# Side-chain swaps in a nanobody modelled against KhpA

The starting design is a 124-residue nanobody (VHH) that sits against the RNA-binding protein KhpA from a Clostridiales bacterium, mainly through its CDR3 loop. All structures and binding outcomes here come from a computer model, and none is measured. Residues are numbered sequentially along each chain, not by an antibody scheme.

Target sequence: MEALLKTIVEELVEEGTELNIEKVIKDGRGVYQVTLPKDQFGRVIGKKGRIASSIRTIIKSLGAKEGQKVDIEFIEK

Starting design: QVQLVESGGGLVQAGGSLRLSCAASGRTSSLYAMGWFRQAPGKEREFVAAIRWEDGYTYYADSVKGRFTISRDNAKNTVYLQMNSLKPEDTAVYYCAAMEFYTTIILPDYFNYWGQGTQVTVSS

Co-folded model of the target and the binder:
Amino acid sequence: MEALLKTIVEELVEEGTELNIEKVIKDGRGVYQVTLPKDQFGRVIGKKGRIASSIRTIIKSLGAKEGQKVDIEFIEK
Amino acid sequence: QVQLVESGGGLVQAGGSLRLSCAASGRTSSLYAMGWFRQAPGKEREFVAAIRWEDGYTYYADSVKGRFTISRDNAKNTVYLQMNSLKPEDTAVYYCAAMEFYTTIILPDYFNYWGQGTQVTVSS
């Protein structure tokens, strides 16, 4: 999961952008916290949040196939 | 697709109160949070308040903390904005908005769905 998410986000941001992806447990859910610089948020979020929404849908669907409740958070470095 | 419908706007004297409502319909199961933005003439749309659907955690702009309260009714997919101690500076079109993911940076461009807006006018 983390490797897939890292690959997706790396393709969206500028080359050399410092990214951090950490899985934490919140209320029985695995939450993938994606930390990136403020100036790269637009690339990952997309217009009207369309890219971020798609990433969230993919992550939640993959988690559900493995019987896991997961979510994603986008955090300013 | 989610549709958002605002109600409750109007004219009020300074120091008065108003309660805005926003009903969501459609594919609401994908929503992460709902909230309110406002826009005065000639100004950029600014964040007012938001509530996270899952656990009811609330977020407020500094300019409204202590005066505005956001709440929700999950059974009706509706959020409310109780606006107390209104000031002329609160005069704006208030837009309901909803988003499908979490981010620490709250910008209008990151919200997936928007209502048409409701006018709030606070007279001195």

Binder residues Tyr102 to Thr104 run alongside the target strand bearing Phe74, while the binder's Phe101, Ile105 and Tyr110 cover a largely nonpolar surface around target Phe41, Ile45 and Phe74. Binder Glu100, Asp109 and Asn112 hydrogen-bond to the target's Lys48–Gly49 loop or the helix after it. From CDR1, Ser30 and Tyr32 meet target Arg56, and from CDR2, Glu54 pairs with target Arg29. Every swap is in the binder, and each mutant is built from and compared with the running best, initially the starting design.

1. T104V and Y110T alter two CDR3 residues. Thr104 lies against target Ile75 and hydrogen-bonds to the backbone of Phe74 and Glu76, while Tyr110 rests on target Phe41 and Ile45. The mutant scores far below the starting design, and the model cannot place it reliably. Losing a hydroxyl at 104 or a ring at 110 could each be responsible.

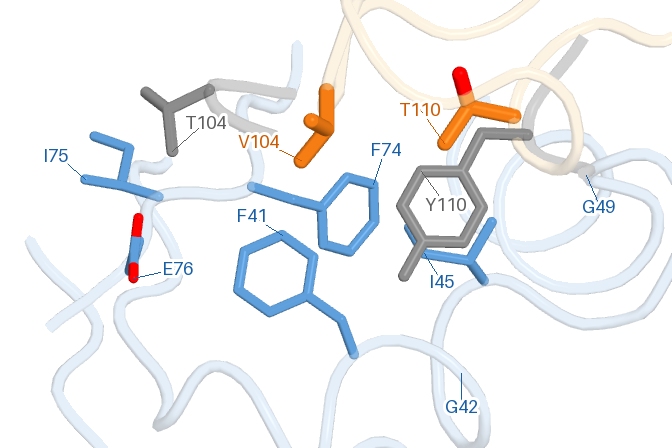
T104V and Y110T laid onto the earlier pose near target Phe41, Ile45 and Glu76, with old side chains gray, new ones orange and target residues blue. Here and below, any dashes link polar atoms that lie close in one sampled model; a bond that most other predictions lack is treated as absent in the text.

2. Y110A alone removes the ring that covers target Phe41 and Ile45. Computed binding goes down sharply, and no dependable pose emerges. Alanine is probably too small to shield this hydrophobic helix face.

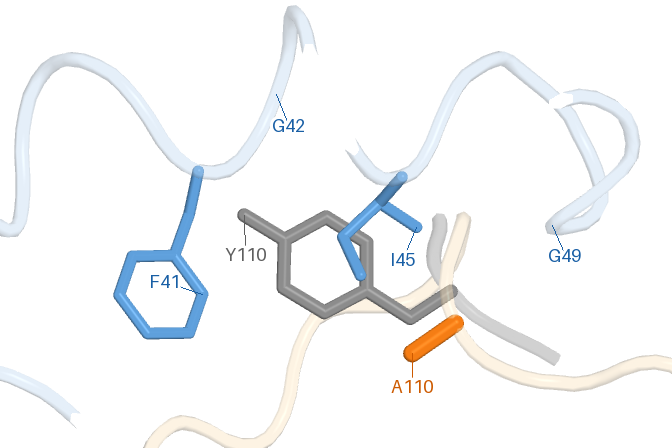
Y110A beside target Phe41, Gly42 and Ile45.

3. E100Q and F101W change neighbors in CDR3. Glu100 hydrogen-bonds to target Ser53 and, through its backbone, to Arg56, while Phe101 sits among target Ile45, Gly49, Ala52 and Phe74. The modelled interface deteriorates severely, leaving the binder's placement uncertain. Tryptophan may crowd the pocket and glutamine gives up a charge near Arg56, but the effects cannot be separated.

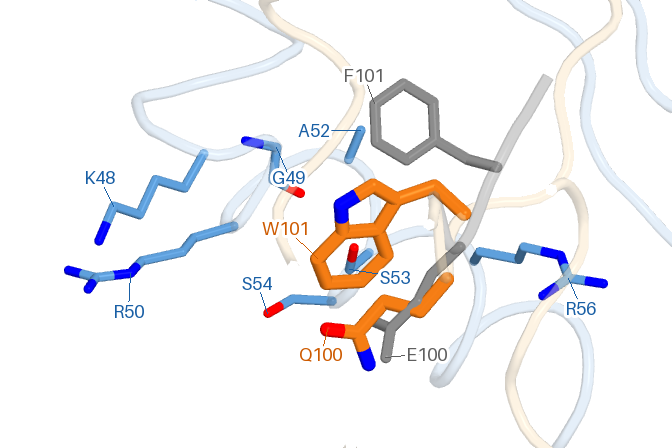
E100Q and F101W laid onto the earlier pose near target Ala52, Ser53 and Arg56.

4. F101R puts a charged side chain in place of the ring enclosed by target Ile45, Gly49, Ala52 and Phe74. The modelled interaction gets much weaker, with no trustworthy pose. A nonpolar pocket near target Arg56 is likely a poor home for a positive charge.

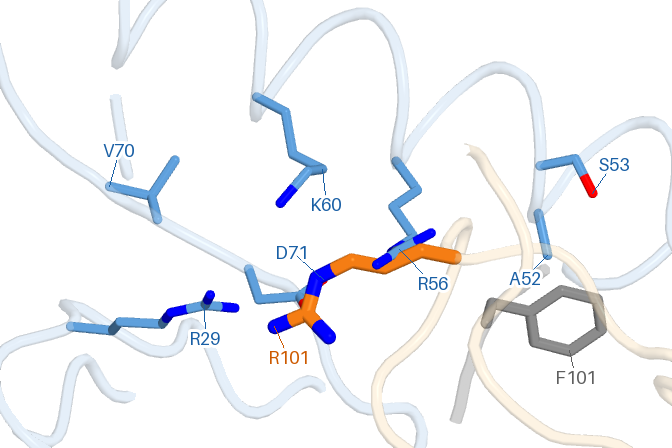
F101R laid onto the earlier pose near target Ala52, Ser53 and Arg56.

5. E54L and Y102F remove a charge and a hydroxyl. Glu54 forms a salt bridge with target Arg29, while Tyr102 leans on target Glu73 and pairs backbones with Phe74. The mutant scores far above the starting design and becomes the running best. Leu54 rests against Arg29, and Phe102 extends the backbone pairing to target Ile72. Binder Tyr32 now touches target Asp71 and Glu73 and hydrogen-bonds to the latter, although binder Thr103 loses its bond to Phe74. A better fit along the strand may explain the gain, but neither swap can be credited alone.

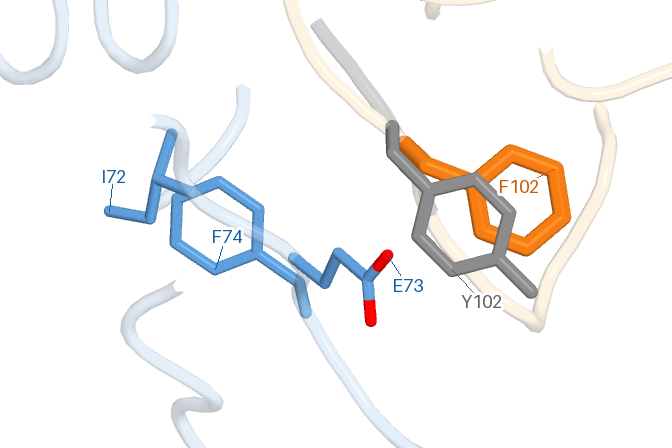
Y102F beside target Ile72, Glu73 and Phe74.

6. Y32F and F102N both lie along that strand. Tyr32 contacts target Asp71 and hydrogen-bonds to Glu73, and Phe102 pairs backbones with target Ile72 and Phe74. Computed binding goes down steeply, and the model settles on no clear pose. The missing hydroxyl, the missing ring or both may unsettle the strand contact.

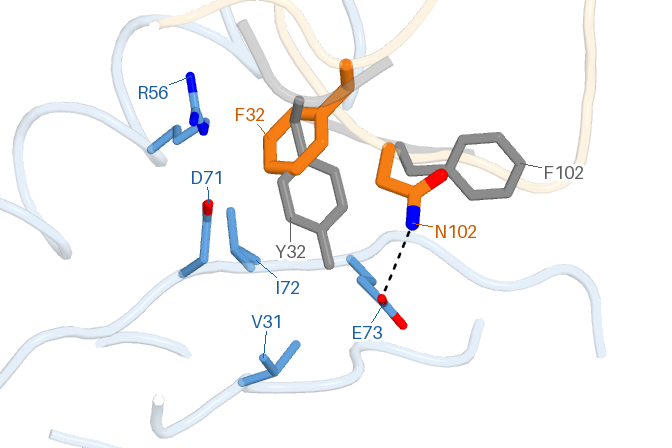
Y32F and F102N near target Asp71, Ile72 and Glu73.

7. F101S and F111W shrink one phenylalanine and enlarge another. Phe101 fills the pocket between target Ile45 and Phe74, whereas Phe111 only grazes target Lys48. This mutant scores far below the running best and cannot be positioned with confidence. Serine would leave the pocket largely empty, though the tryptophan may also contribute.

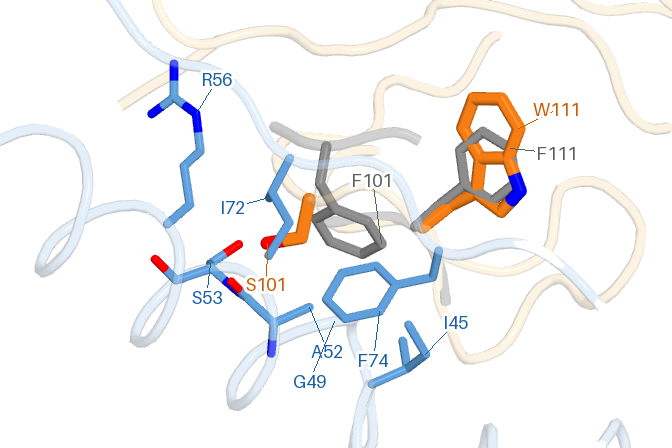
F101S and F111W laid onto the earlier pose, with target Ile45, Ala52 and Phe74.

8. Y32R and D109Y replace the tyrosine at target Asp71 and Glu73 and the aspartate whose backbone bonds to target Lys48 and Gly49. The modelled interaction gets weaker. Arg32 forms a salt bridge with Asp71 but lies near the positive target residues Arg29, Arg56 and Lys60, and binder Arg52 loses its salt bridge to Glu73. Tyr109 meets target Lys47 and keeps the Lys48 bond. Repulsion around position 32 is a plausible cause, though the swaps are not separated.

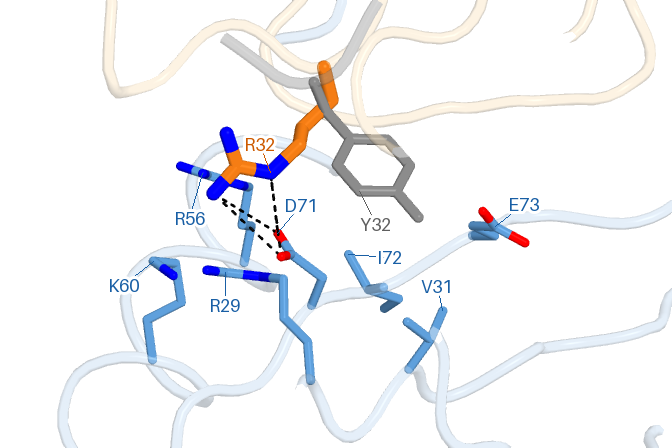
Y32R among target Arg29, Arg56, Lys60, Asp71 and Glu73.

9. F111M replaces the ring that brushes target Lys48 with a flexible side chain. The modelled interface improves, and the swap is carried forward in the new running best. Met111 makes only marginal contact with target Lys48 and Gly49, so the contacts do not explain the gain.

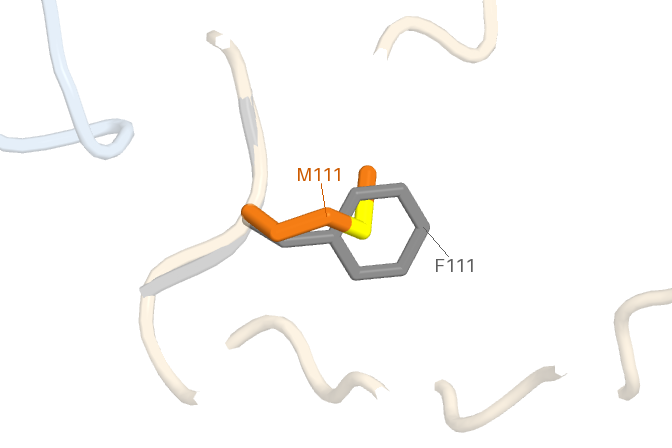
F111M, with no target residue close enough to be drawn.

10. E100M removes the carboxylate from a residue that hydrogen-bonds to target Ser53 and lies against Arg56. Computed binding goes down a long way. Met100 keeps the backbone bond to Arg56 and touches Ser53 without bonding to it. This polar, positive site appears to favor an acidic hydrogen-bond acceptor, which also fits the mutant containing E100Q.

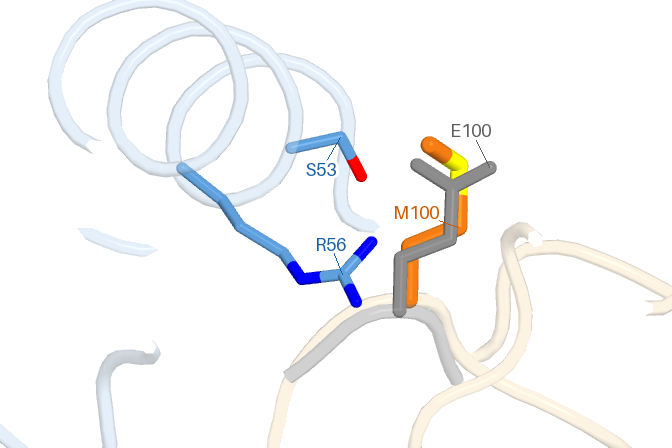
E100M beside target Ser53 and Arg56.

11. T104A trims the threonine that meets target Phe74, Ile75 and Glu76. The mutant scores far below the running best. Ala104 retains the Phe74 and Ile75 contacts but loses the bond to the Glu76 backbone, and binder Tyr32 leaves Asp71 and Glu73. The threonine hydroxyl, also absent in T104V, probably helps hold the loop along the strand.

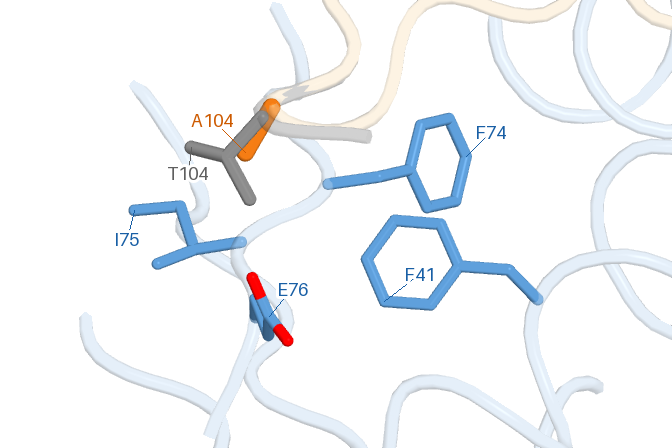
T104A beside target Phe74, Ile75 and Glu76.

12. S30R and F102Y lengthen a CDR1 residue and restore the original tyrosine at 102. Ser30 bonds through its backbone to target Arg56, and Phe102 touches target Glu73 while pairing with Ile72 and Phe74. The modelled interface deteriorates greatly. Arg30 adds a hydrogen bond to target Thr57, but Tyr102 loses the Ile72 pairing, and binder Tyr32 and Arg52 both let go of Glu73. The resemblance to the starting design suggests that phenylalanine suits 102 better, although Arg30 may share the responsibility.

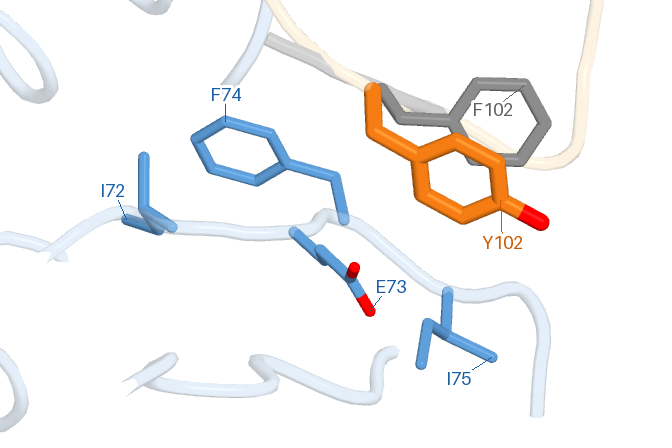
F102Y beside target Ile72, Glu73 and Phe74.

13. Y32F, now alone, deletes just the hydroxyl of the tyrosine that touches target Asp71 and bonds to Glu73. The modelled interaction gets far weaker. Phe32 holds no consistent contact with the target, and in CDR2, Arg52 loses target Glu73 and Leu54 loses target Arg29. The hydroxyl seems to anchor this whole side of the interface.

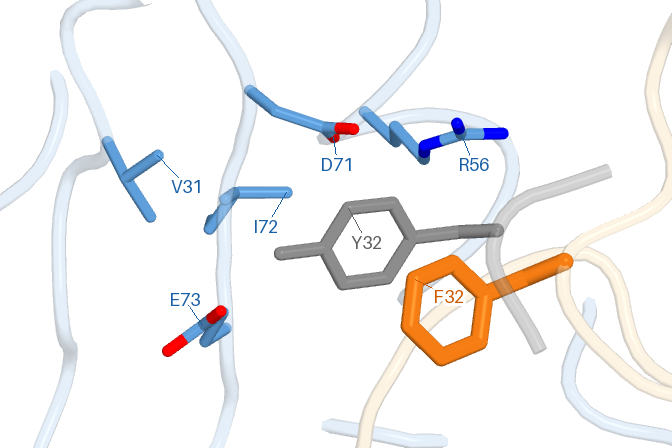
Y32F near target Asp71 and Glu73.

14. F101V places a smaller hydrophobic residue in the pocket of target Ile45, Gly49, Ala52 and Phe74. Computed binding goes down. Val101 keeps Ala52 and Phe74 and reaches target Arg56 and Ile72, but loses Ile45 and Gly49, while binder Phe102 drops its Ile72 bond. Valine likely has the chemistry for this pocket but not the size to fill it.

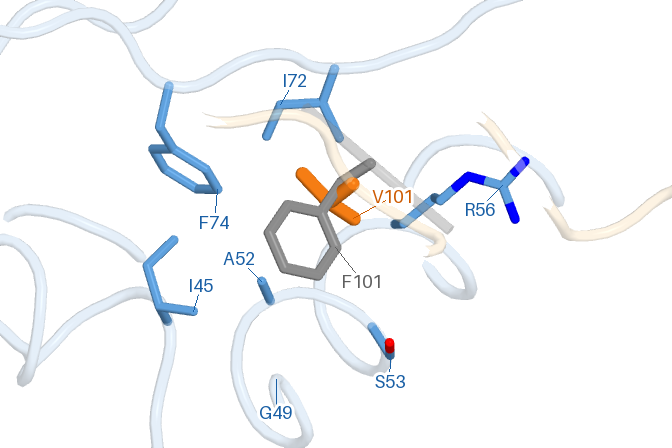
F101V among target Ile45, Ala52, Ile72 and Phe74.

15. Y32K substitutes lysine for the tyrosine at target Asp71 and Glu73. The result scores far below the running best. Lys32 forms a salt bridge with Asp71, but sits near target Arg29 and Arg56 and makes no bond to Glu73. As with arginine, the new ion pair apparently cannot offset nearby like charges and the lost tyrosine.

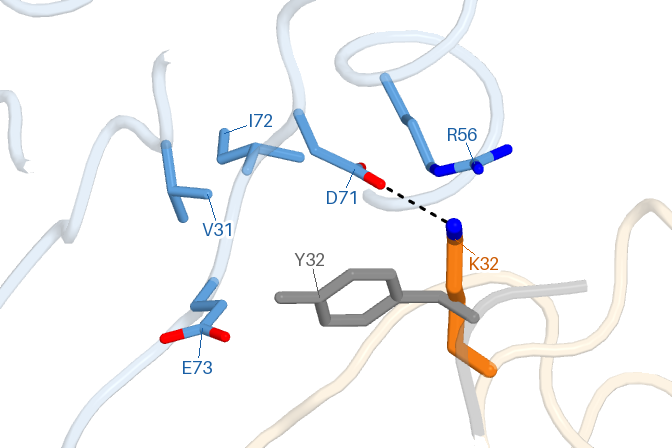
Y32K near target Arg56, Asp71 and Glu73.

16. Y110F and N112R change the far end of CDR3. Tyr110 covers target Phe41, Gly42 and Ile45 and here bonds to the Gly42 backbone, while Asn112 bonds to target Ser53 and the backbone of Lys48 and Gly49. The modelled interface deteriorates badly. Phe110 keeps the nonpolar contacts without the hydrogen bond, and Arg112 loses the asparagine's bonds and approaches target Arg50. Lost bonds and repulsion may both count, and neither swap is isolated.

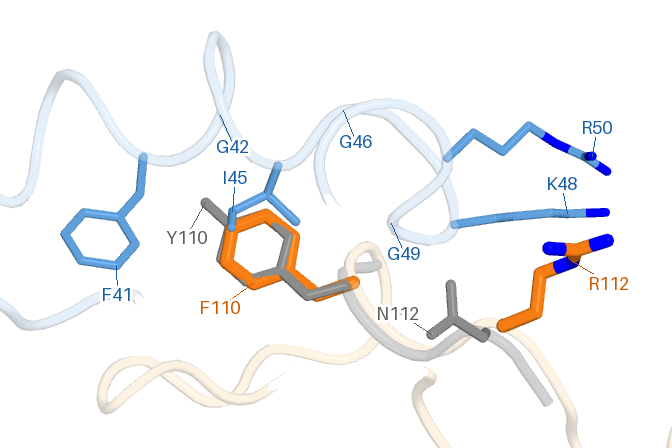
Y110F and N112R near target Phe41, Gly42, Lys48 and Arg50.

17. F102L exchanges the ring resting on target Glu73 for a branched side chain, where the backbone pairs with Ile72 and Phe74. The modelled interaction gets much weaker, and the pose becomes unreliable. Hydrophobicity alone seems insufficient, perhaps because a flat ring better supports the strand pairing.

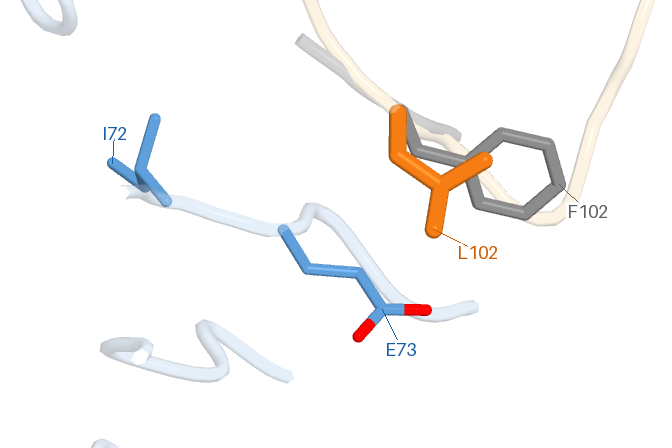
F102L beside target Ile72 and Glu73.

The best design overall is the mutant from trial 9, carrying E54L, Y102F and F111M. Its computed binding is far above that of the starting design, and its interface is predicted with confidence.

Final design: QVQLVESGGGLVQAGGSLRLSCAASGRTSSLYAMGWFRQAPGKEREFVAAIRWLDGYTYYADSVKGRFTISRDNAKNTVYLQMNSLKPEDTAVYYCAAMEFFTTIILPDYMNYWGQGTQVTVSS

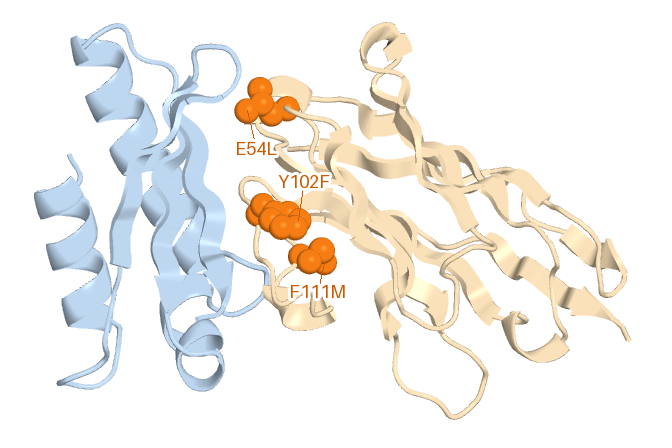
The whole final complex, with the target pale blue, the binder pale orange and the side chains that differ from the start as orange spheres.

Against this target, the predictions favor a CDR3 that pairs with the Ile72–Glu76 strand and covers the nonpolar surface beside it. In the binder, that means phenylalanine at 101 to fill the pocket, phenylalanine at 102 and threonine at 104 along the strand, and tyrosine at 110 over target Phe41 and Ile45. They also favor specific polar partners, namely binder Tyr32 for target Glu73 and binder Glu100 for target Ser53. Leu54 and Asn112 belong to the best design but are never varied alone, and Met111 helps for reasons the contacts leave open. The predictions disfavor shrinking the hydrophobic anchors, removing the hydroxyls at 32 and 104, and adding positive charge near the target's arginines and lysines, even where a salt bridge results.